Interviewer: How does the starting minibinder sit on its target, acyl carrier protein?

Target: MKPTHAQIVSGIVQLVREATADWDLDLEDLGPDSKLVADLCFSSVDFVHLVASVEMRYGRKLQFEKLLIRDGAYRTELTVGELAQFVDDEYDHESQGPRPA

Starting binder: SSRFERLLRIFMPFVPRLRRIERENRDAKEIRRKLKEAMIEFIREYLPERKDLLEMVSKMENQEDTFRALMEIKEALLQ

Co-folded model of the target and the binder:
Amino acid sequence: MKPTHAQIVSGIVQLVREATADWDLDLEDLGPDSKLVADLCFSSVDFVHLVASVEMRYGRKLQFEKLLIRDGAYRTELTVGELAQFVDDEYDHESQGPRPA
Amino acid sequence: SSRFERLLRIFMPFVPRLRRIERENRDAKEIRRKLKEAMIEFIREYLPERKDLLEMVSKMENQEDTFRALMEIKEALLQ
């Protein structure tokens, strides 16, 4: 059963909060507009950790290349809200994808 | 399922090792060397058939290469 968009946003925020819990950051304003690199100082290792955490939370393999690659180049920044929207948009693709059983 | 069990039990404990390397070292060259060593050890232990991943890690030169290599390792565990 697919969670609502609001539930997905809350879930992503929780995963980010957990990932940064011991980073000595002020997370009071953590929300959809938070930038993973500029505001939260994510490295490449941190990005992959978050991606894996999302996949485990929702039990789904998601095609993150669709989110991270624009016009043949990797994005250098991503917000929490953009990640949540991607999860919302792609939630049913693995479970309902065109692959025949 | 077993593929998400591998992600949880094998990949997720590996990530703190990599974060520790980044936090405990101040030299970017030393960080990359240690990340490569850790990732090669991981591939040899859990994905020994994947010589292509060993090659990808050996060629890492920047943050984008590191991200791509780690994503490929994660994807390999999900198969």

Designer: Its first and fourth helices lie against a largely helical face, covering the target's Val45, Val48, Ala52 and Met56 with hydrophobic side chains. Binder Phe67 reaches target Phe47 and Tyr74, while binder Lys74 pairs with target Glu55. All structures and binding outcomes here are computed, with no experiment behind them.

Interviewer: What happens to affinity with leucine 18 to glutamate, arginine 19 to leucine, arginine 68 to valine and lysine 74 to alanine?

Designer: Predicted affinity falls sharply, and the mutant cannot be placed reliably. Binder Leu18 normally covers target Val45, and binder Lys74 supplies the salt bridge to target Glu55. Putting charge on the former and truncating the latter may both hurt, but neither is isolated.

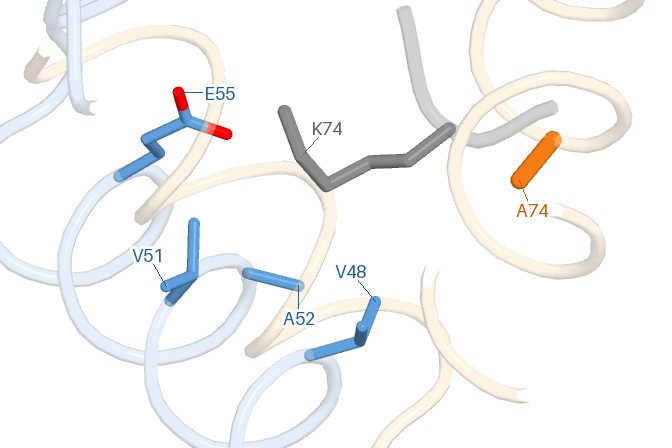
Lysine 74 to alanine, overlaid on the earlier pose, with the old side chain gray, the new orange, and target Val48, Val51, Ala52 and Glu55 blue. Each close-up shows one of several predicted models, with close polar atoms joined by dashes; some don't hold up in repeat predictions, and the text doesn't count them.

Interviewer: Does leucine 35 to isoleucine cost us anything?

Designer: No, predicted binding holds. Neither side chain, in the binder's second helix, touches the target steadily, and the chemistry is similar. Leucine stays.

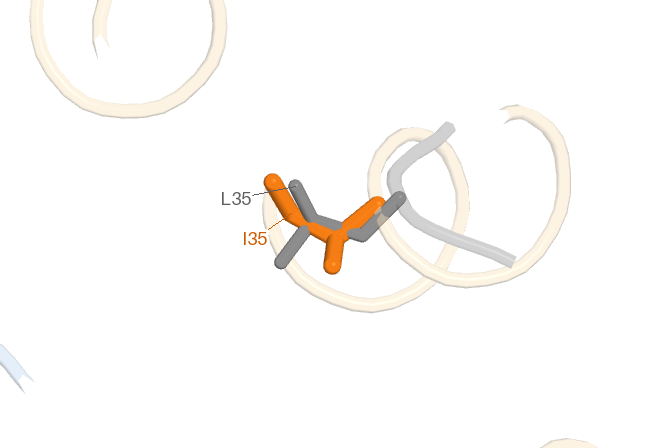
Leucine 35 to isoleucine, with no target residue close enough to draw.

Interviewer: Should I expect a boost from serine 1 to methionine, phenylalanine 14 to leucine, glutamate 75 to methionine and leucine 77 to phenylalanine?

Designer: No, expect a steep decline, with no dependable pose. Of these binder residues, only Glu75 holds a steady contact, a salt bridge to target Lys61 that methionine cannot form. The others might disturb the binder's own fold.

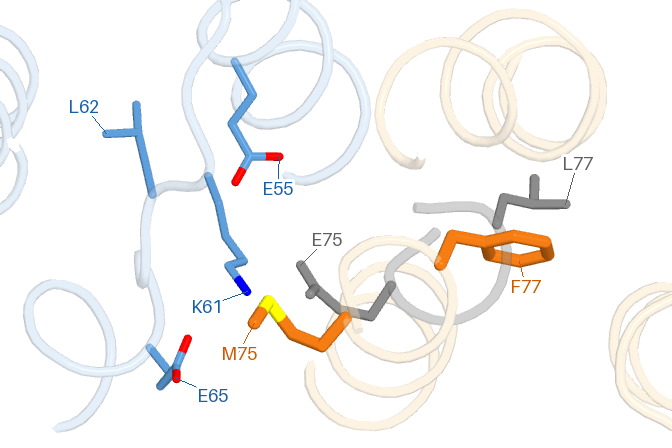
Glutamate 75 to methionine and leucine 77 to phenylalanine, with target Glu55, Lys61, Leu62 and Glu65.

Interviewer: Where does a mutant with leucine 7 to tryptophan, leucine 18 to isoleucine, glutamate 64 to phenylalanine and glutamate 75 to aspartate land against the baseline?

Designer: Below it, by prediction. Binder Trp7 adds target His49 to leucine's contacts with Ala52 and Met56, and the other substituted positions keep their partners. The pose shifts, however, and binder Arg3 loses its salt bridge to target Glu94. The bulky indole may be displacing the helix.

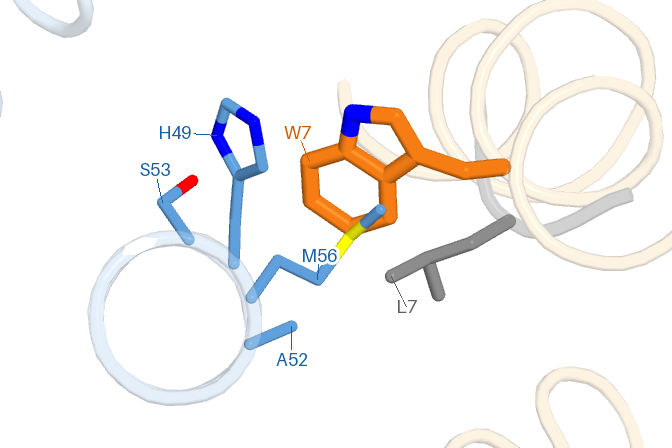
Leucine 7 to tryptophan, the old binder overlaid on the new pose, with target His49, Ala52, Ser53 and Met56.

Interviewer: Does methionine 71 to isoleucine make a stronger binder?

Designer: No, it is predicted to be weaker. From the fourth helix, methionine reaches target Val48 and Val51, whereas isoleucine meets only Val48. The shorter, branched side chain probably fills this space less well.

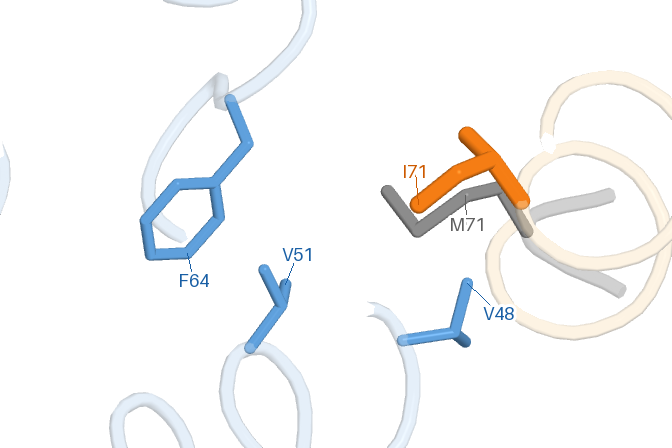
Methionine 71 to isoleucine, with target Val48, Val51 and Phe64.

Interviewer: What happens with glutamate 22 to aspartate, arginine 23 to isoleucine, phenylalanine 67 to glutamine and leucine 70 to histidine?

Designer: Computed affinity drops heavily, leaving no trustworthy pose. Binder Phe67 and Leu70 both cover target Val48, which polar replacements probably suit poorly. Shortening binder Glu22 could also break its hydrogen bond to target Ser43.

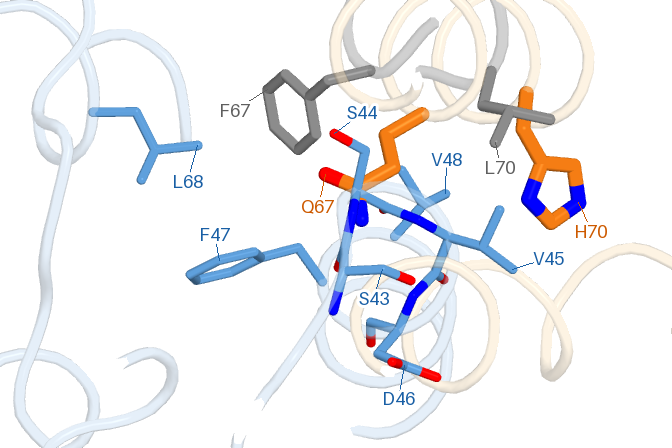
Phenylalanine 67 to glutamine and leucine 70 to histidine, overlaid on the earlier pose, with target Val45, Phe47, Val48 and Leu68.

Interviewer: Do leucine 7 to lysine, valine 15 to histidine, phenylalanine 67 to tryptophan and lysine 74 to phenylalanine cost us binding?

Designer: Yes, a great deal in the model. Binder Lys7 abandons target Ala52 and Met56, and binder Phe74 cannot form the salt bridge to target Glu55. Binder Trp67 trades target Val48 and Leu68 for Ser44, Arg75 and Thr76. New hydrogen bonds, including binder His15 to target Asp46, apparently fail to compensate.

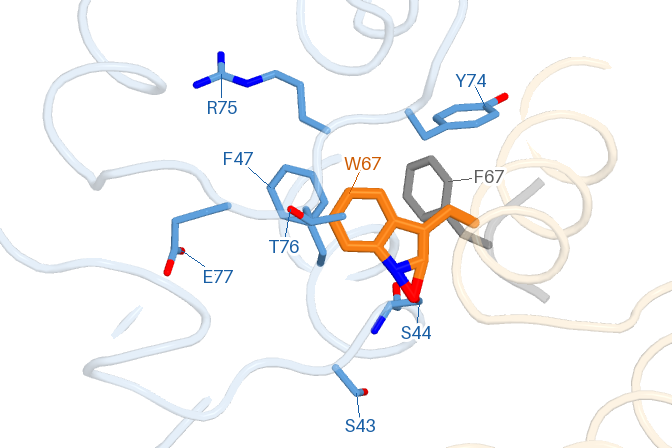
Phenylalanine 67 to tryptophan, with target Ser44, Phe47, Tyr74, Arg75 and Thr76.

Interviewer: Should arginine 9 to glutamate boost binding?

Designer: No, expect little change. Neither side chain at this first-helix position engages the target steadily, which may explain why reversing the charge is tolerated. Arginine stays in the baseline.

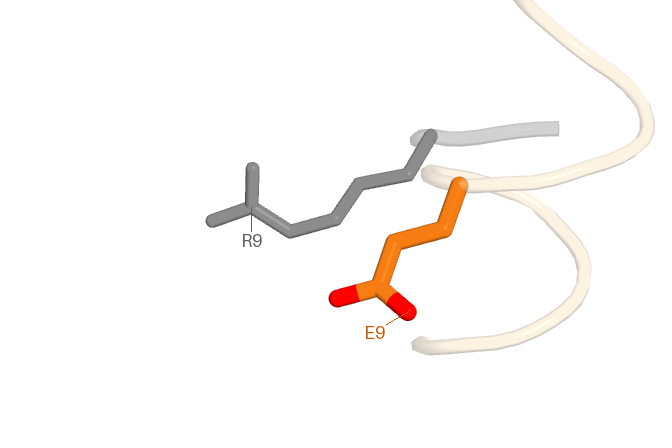
Arginine 9 to glutamate, with no target residue within drawing range.

Interviewer: Where does phenylalanine 67 to valine land?

Designer: On par with the baseline in predicted binding, so it is not adopted. Valine gives up target Phe47, Val48 and Leu68, keeps Tyr74 and touches Ser44. The contacts don't explain why this costs so little, but the ring seems dispensable.

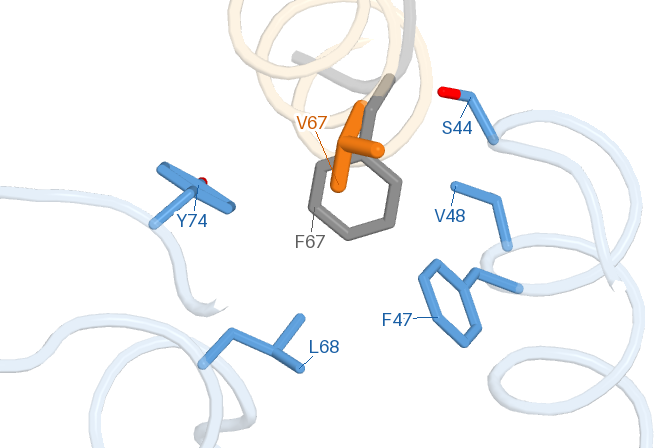
Phenylalanine 67 to valine, with target Ser44, Phe47, Val48, Leu68 and Tyr74.

Interviewer: Is the binder stronger with phenylalanine 4 to tyrosine, leucine 8 to arginine, leucine 18 to tyrosine and glutamate 75 to leucine?

Designer: No, it is modelled as weaker. Binder Tyr4 gains hydrogen bonds to the backbone of target Arg60 and Lys61 but leaves Met56. Binder Arg8 sets a charge beside that methionine, Tyr18 still meets target Val45, and binder Leu75 loses the salt bridge to target Lys61. Poorer hydrophobic cover of Met56 is one possible cause.

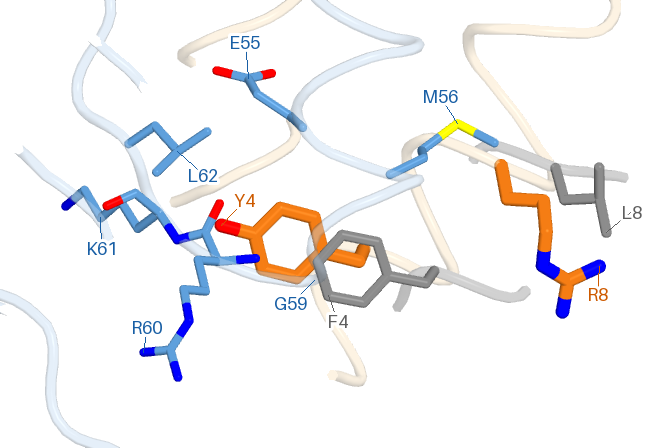
Phenylalanine 4 to tyrosine and leucine 8 to arginine, with target Glu55, Met56, Arg60 and Lys61.

Interviewer: What happens with phenylalanine 4 to valine, glutamate 22 to leucine, arginine 68 to tyrosine and glutamate 75 to lysine?

Designer: Predicted affinity plunges. Binder Val4 loses phenylalanine's whole patch around target Met56, presumably for lack of reach. Binder Leu22 cannot hydrogen-bond to target Ser43, and binder Lys75 cannot pair with target Lys61. Binder Tyr68 settles against target Tyr74, apparently too little to offset these losses.

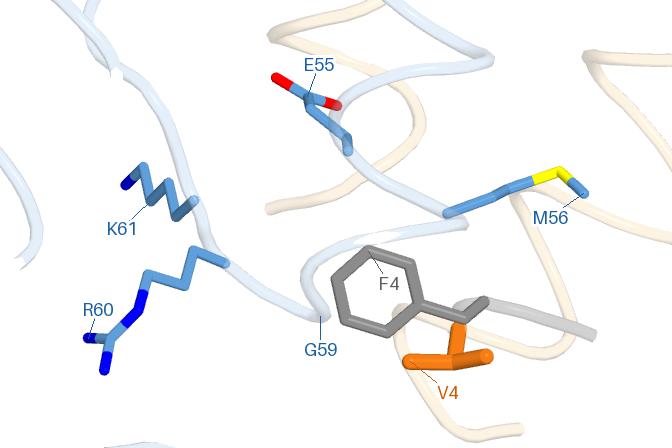
Phenylalanine 4 to valine, with target Glu55, Met56, Gly59, Arg60 and Lys61.

Interviewer: Do arginine 9 to glutamate, alanine 28 to glutamate, threonine 66 to leucine and phenylalanine 67 to methionine cost us anything?

Designer: No, predicted binding improves, and all four enter the baseline. Neither glutamate touches the target steadily. Binder Leu66 rests on target Ser44, as threonine does, while binder Met67 keeps target Phe47 and Tyr74, releases Val48 and Leu68, and adds Ser44. A larger hydrophobe beside a flexible one may fit better, though no substitution can take the credit alone.

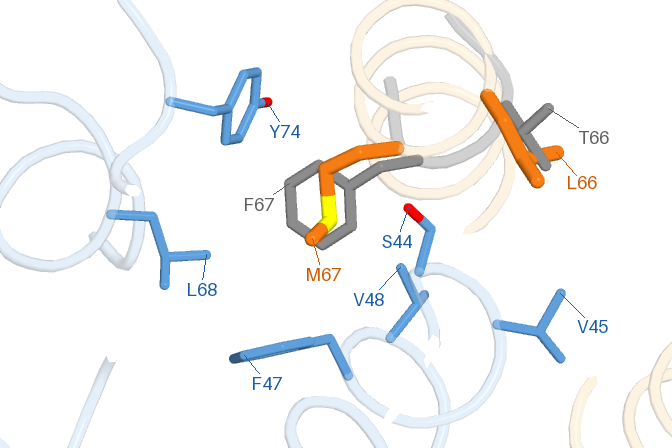
Threonine 66 to leucine and phenylalanine 67 to methionine, with target Ser44, Val45, Phe47 and Tyr74.

Interviewer: Should I expect a boost from leucine 7 to methionine, phenylalanine 11 to arginine, glutamate 22 to leucine and arginine 50 to lysine?

Designer: No, expect a large decline. Binder Arg11 leaves target Val48 and Ala52, binder Met7 also leaves Ala52, and the pose shifts. Binder Leu22 again lacks the hydrogen bond to target Ser43, while binder position 50 stays off the interface. Replacing a central ring with a charge is a likely contributor.

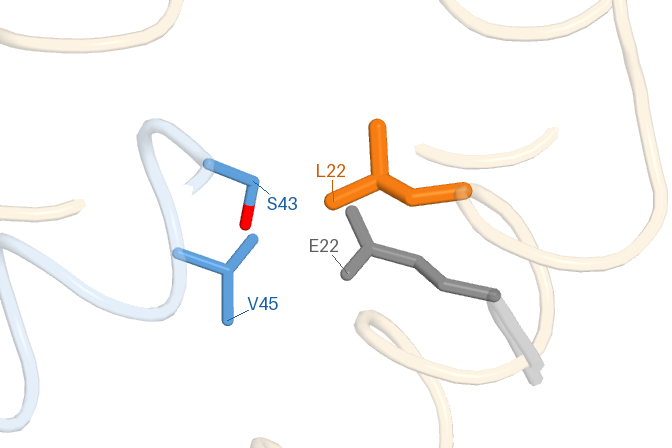
Glutamate 22 to leucine, with target Ser43 and Val45.

Interviewer: Where does proline 16 to arginine land?

Designer: Above the baseline in predicted binding, so it is carried forward. Proline makes no steady contact, and arginine only grazes target His49. Elsewhere, binder Arg3 gains a salt bridge to target Glu55 and binder Met12 reaches target Ala52, although binder Phe4 loses some contacts. Proline lacks the backbone hydrogen-bond donor a helix uses, so replacing it may let the first helix seat better.

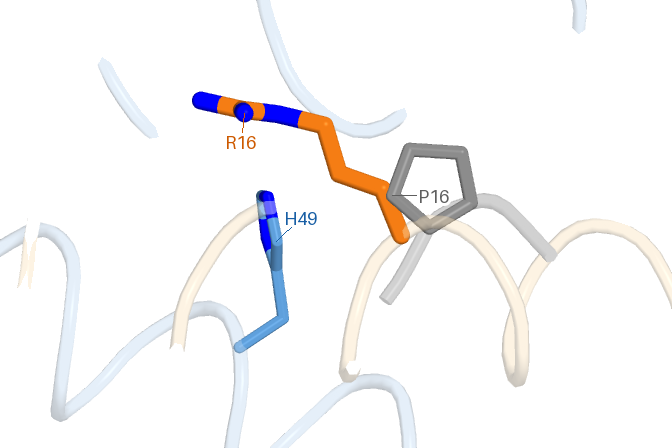
Proline 16 to arginine, with target His49.

Interviewer: Does leucine 35 to tyrosine give a stronger binder?

Designer: No, a weaker one is predicted. Tyrosine presses against target Val45, which leucine now just brushes, but binder Glu22 loses that valine and binder Arg19 loses contact with target Ala19. Since isoleucine is tolerated here in the starting design, the ring's bulk may be crowding its neighbours.

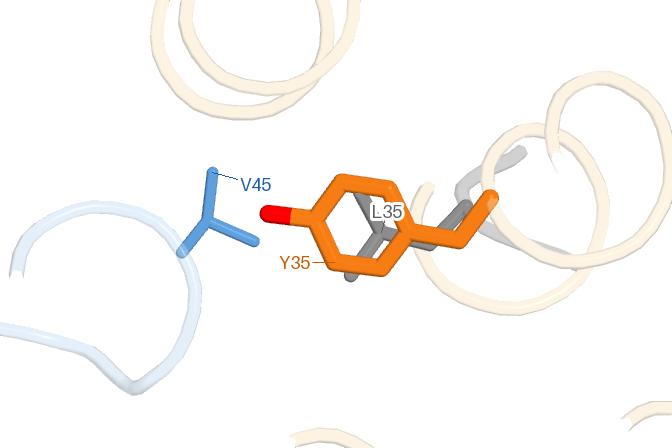
Leucine 35 to tyrosine, with target Val45.

Interviewer: What happens with phenylalanine 11 to asparagine, leucine 66 to valine, arginine 68 to lysine and leucine 70 to asparagine?

Designer: Modelled affinity falls a long way. Binder Asn11 loses target Val48 and Ala52, binder Val66 and Asn70 both release target Val45, and binder Lys68 leaves target Tyr74. Small or polar replacements probably leave the hydrophobic centre poorly covered.

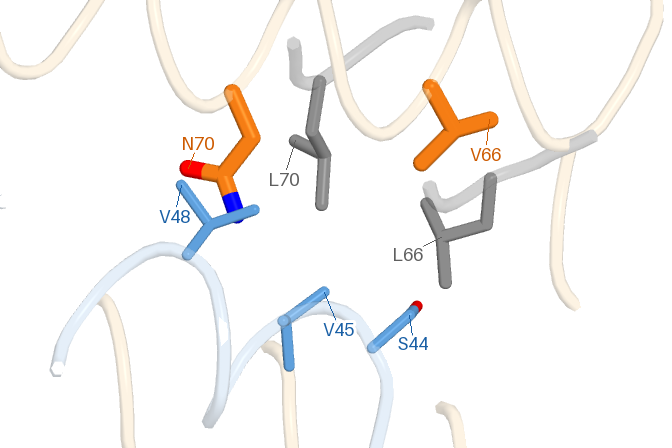
Leucine 66 to valine and leucine 70 to asparagine, with target Ser44, Val45 and Val48.

Interviewer: Does arginine 68 to alanine cost us binding?

Designer: No, computed binding holds. Alanine still touches target Tyr74, suggesting that arginine's length and charge add little here. With no gain, arginine stays.

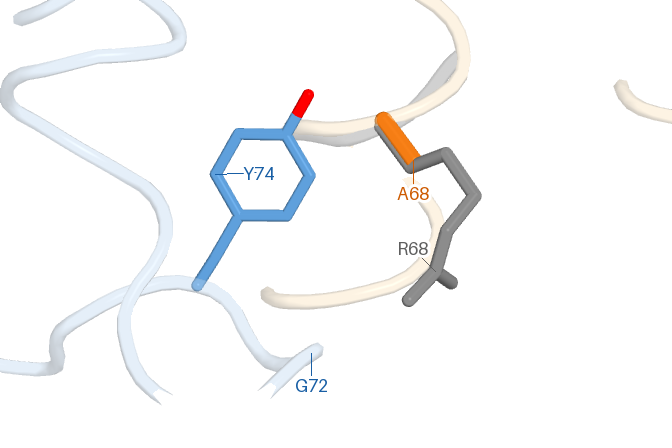
Arginine 68 to alanine, with target Gly72 and Tyr74.

Interviewer: Should arginine 19 to serine boost binding?

Designer: No, expect a decline. In this baseline, binder Arg19 forms a salt bridge with target Asp46, hydrogen-bonds to the backbone of target Ala19, and lies along target Val45 and His49. Serine merely skims Val45 and Asp46, so both length and charge seem to matter.

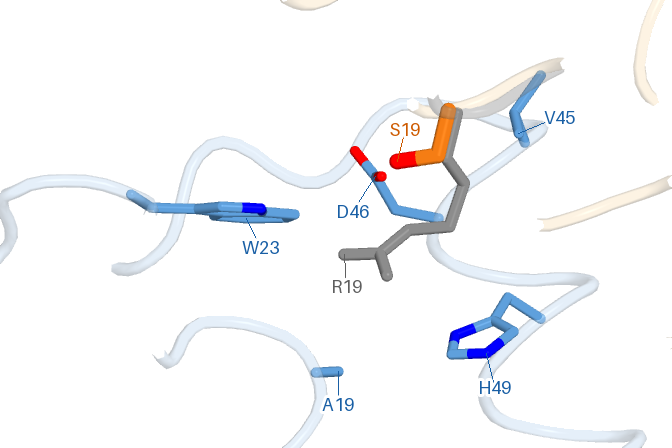
Arginine 19 to serine, with target Ala19, Trp23, Val45, Asp46 and His49.

Interviewer: Which design comes out best overall?

Designer: The one carrying arginine 9 to glutamate, proline 16 to arginine, alanine 28 to glutamate, threonine 66 to leucine and phenylalanine 67 to methionine. It is predicted to bind far better than the start, with a confidently modelled interface.

Final binder: SSRFERLLEIFMPFVRRLRRIERENRDEKEIRRKLKEAMIEFIREYLPERKDLLEMVSKMENQEDLMRALMEIKEALLQ

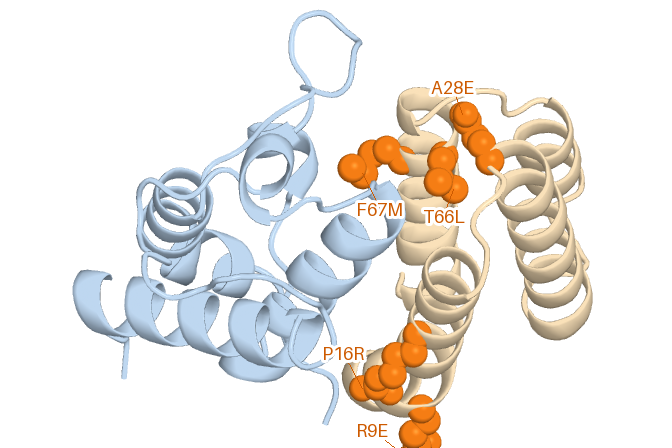
The whole final complex, target pale blue and binder pale orange, with side chains that differ from the start as orange spheres.

Interviewer: So what does this target want from a binder?

Designer: The predictions favor hydrophobic cover of target Val45, Val48, Ala52 and Met56. The binder's first helix supplies Phe4, Leu7, Leu8, Phe11, Met12 and Leu18, and its fourth supplies Leu66, Leu70 and the long, unbranched Met71. Binder Met67 suits target Phe47 and Tyr74, with no apparent need for a ring.

Around that centre, they favor long positive side chains: binder Arg19 for target Asp46, and binder Arg3 and Lys74 for target Glu55. Binder Glu22 and Gln63 provide hydrogen bonds to target Ser43 and Ser44. Binder position 16 does better with arginine than proline, while 9 and 68 appear tolerant.

They argue against shortening binder Arg19, branching at 71 or placing a bulky ring at 35. Polar or charged replacements in the hydrophobic centre also look worth avoiding, although that evidence comes only from combined substitutions.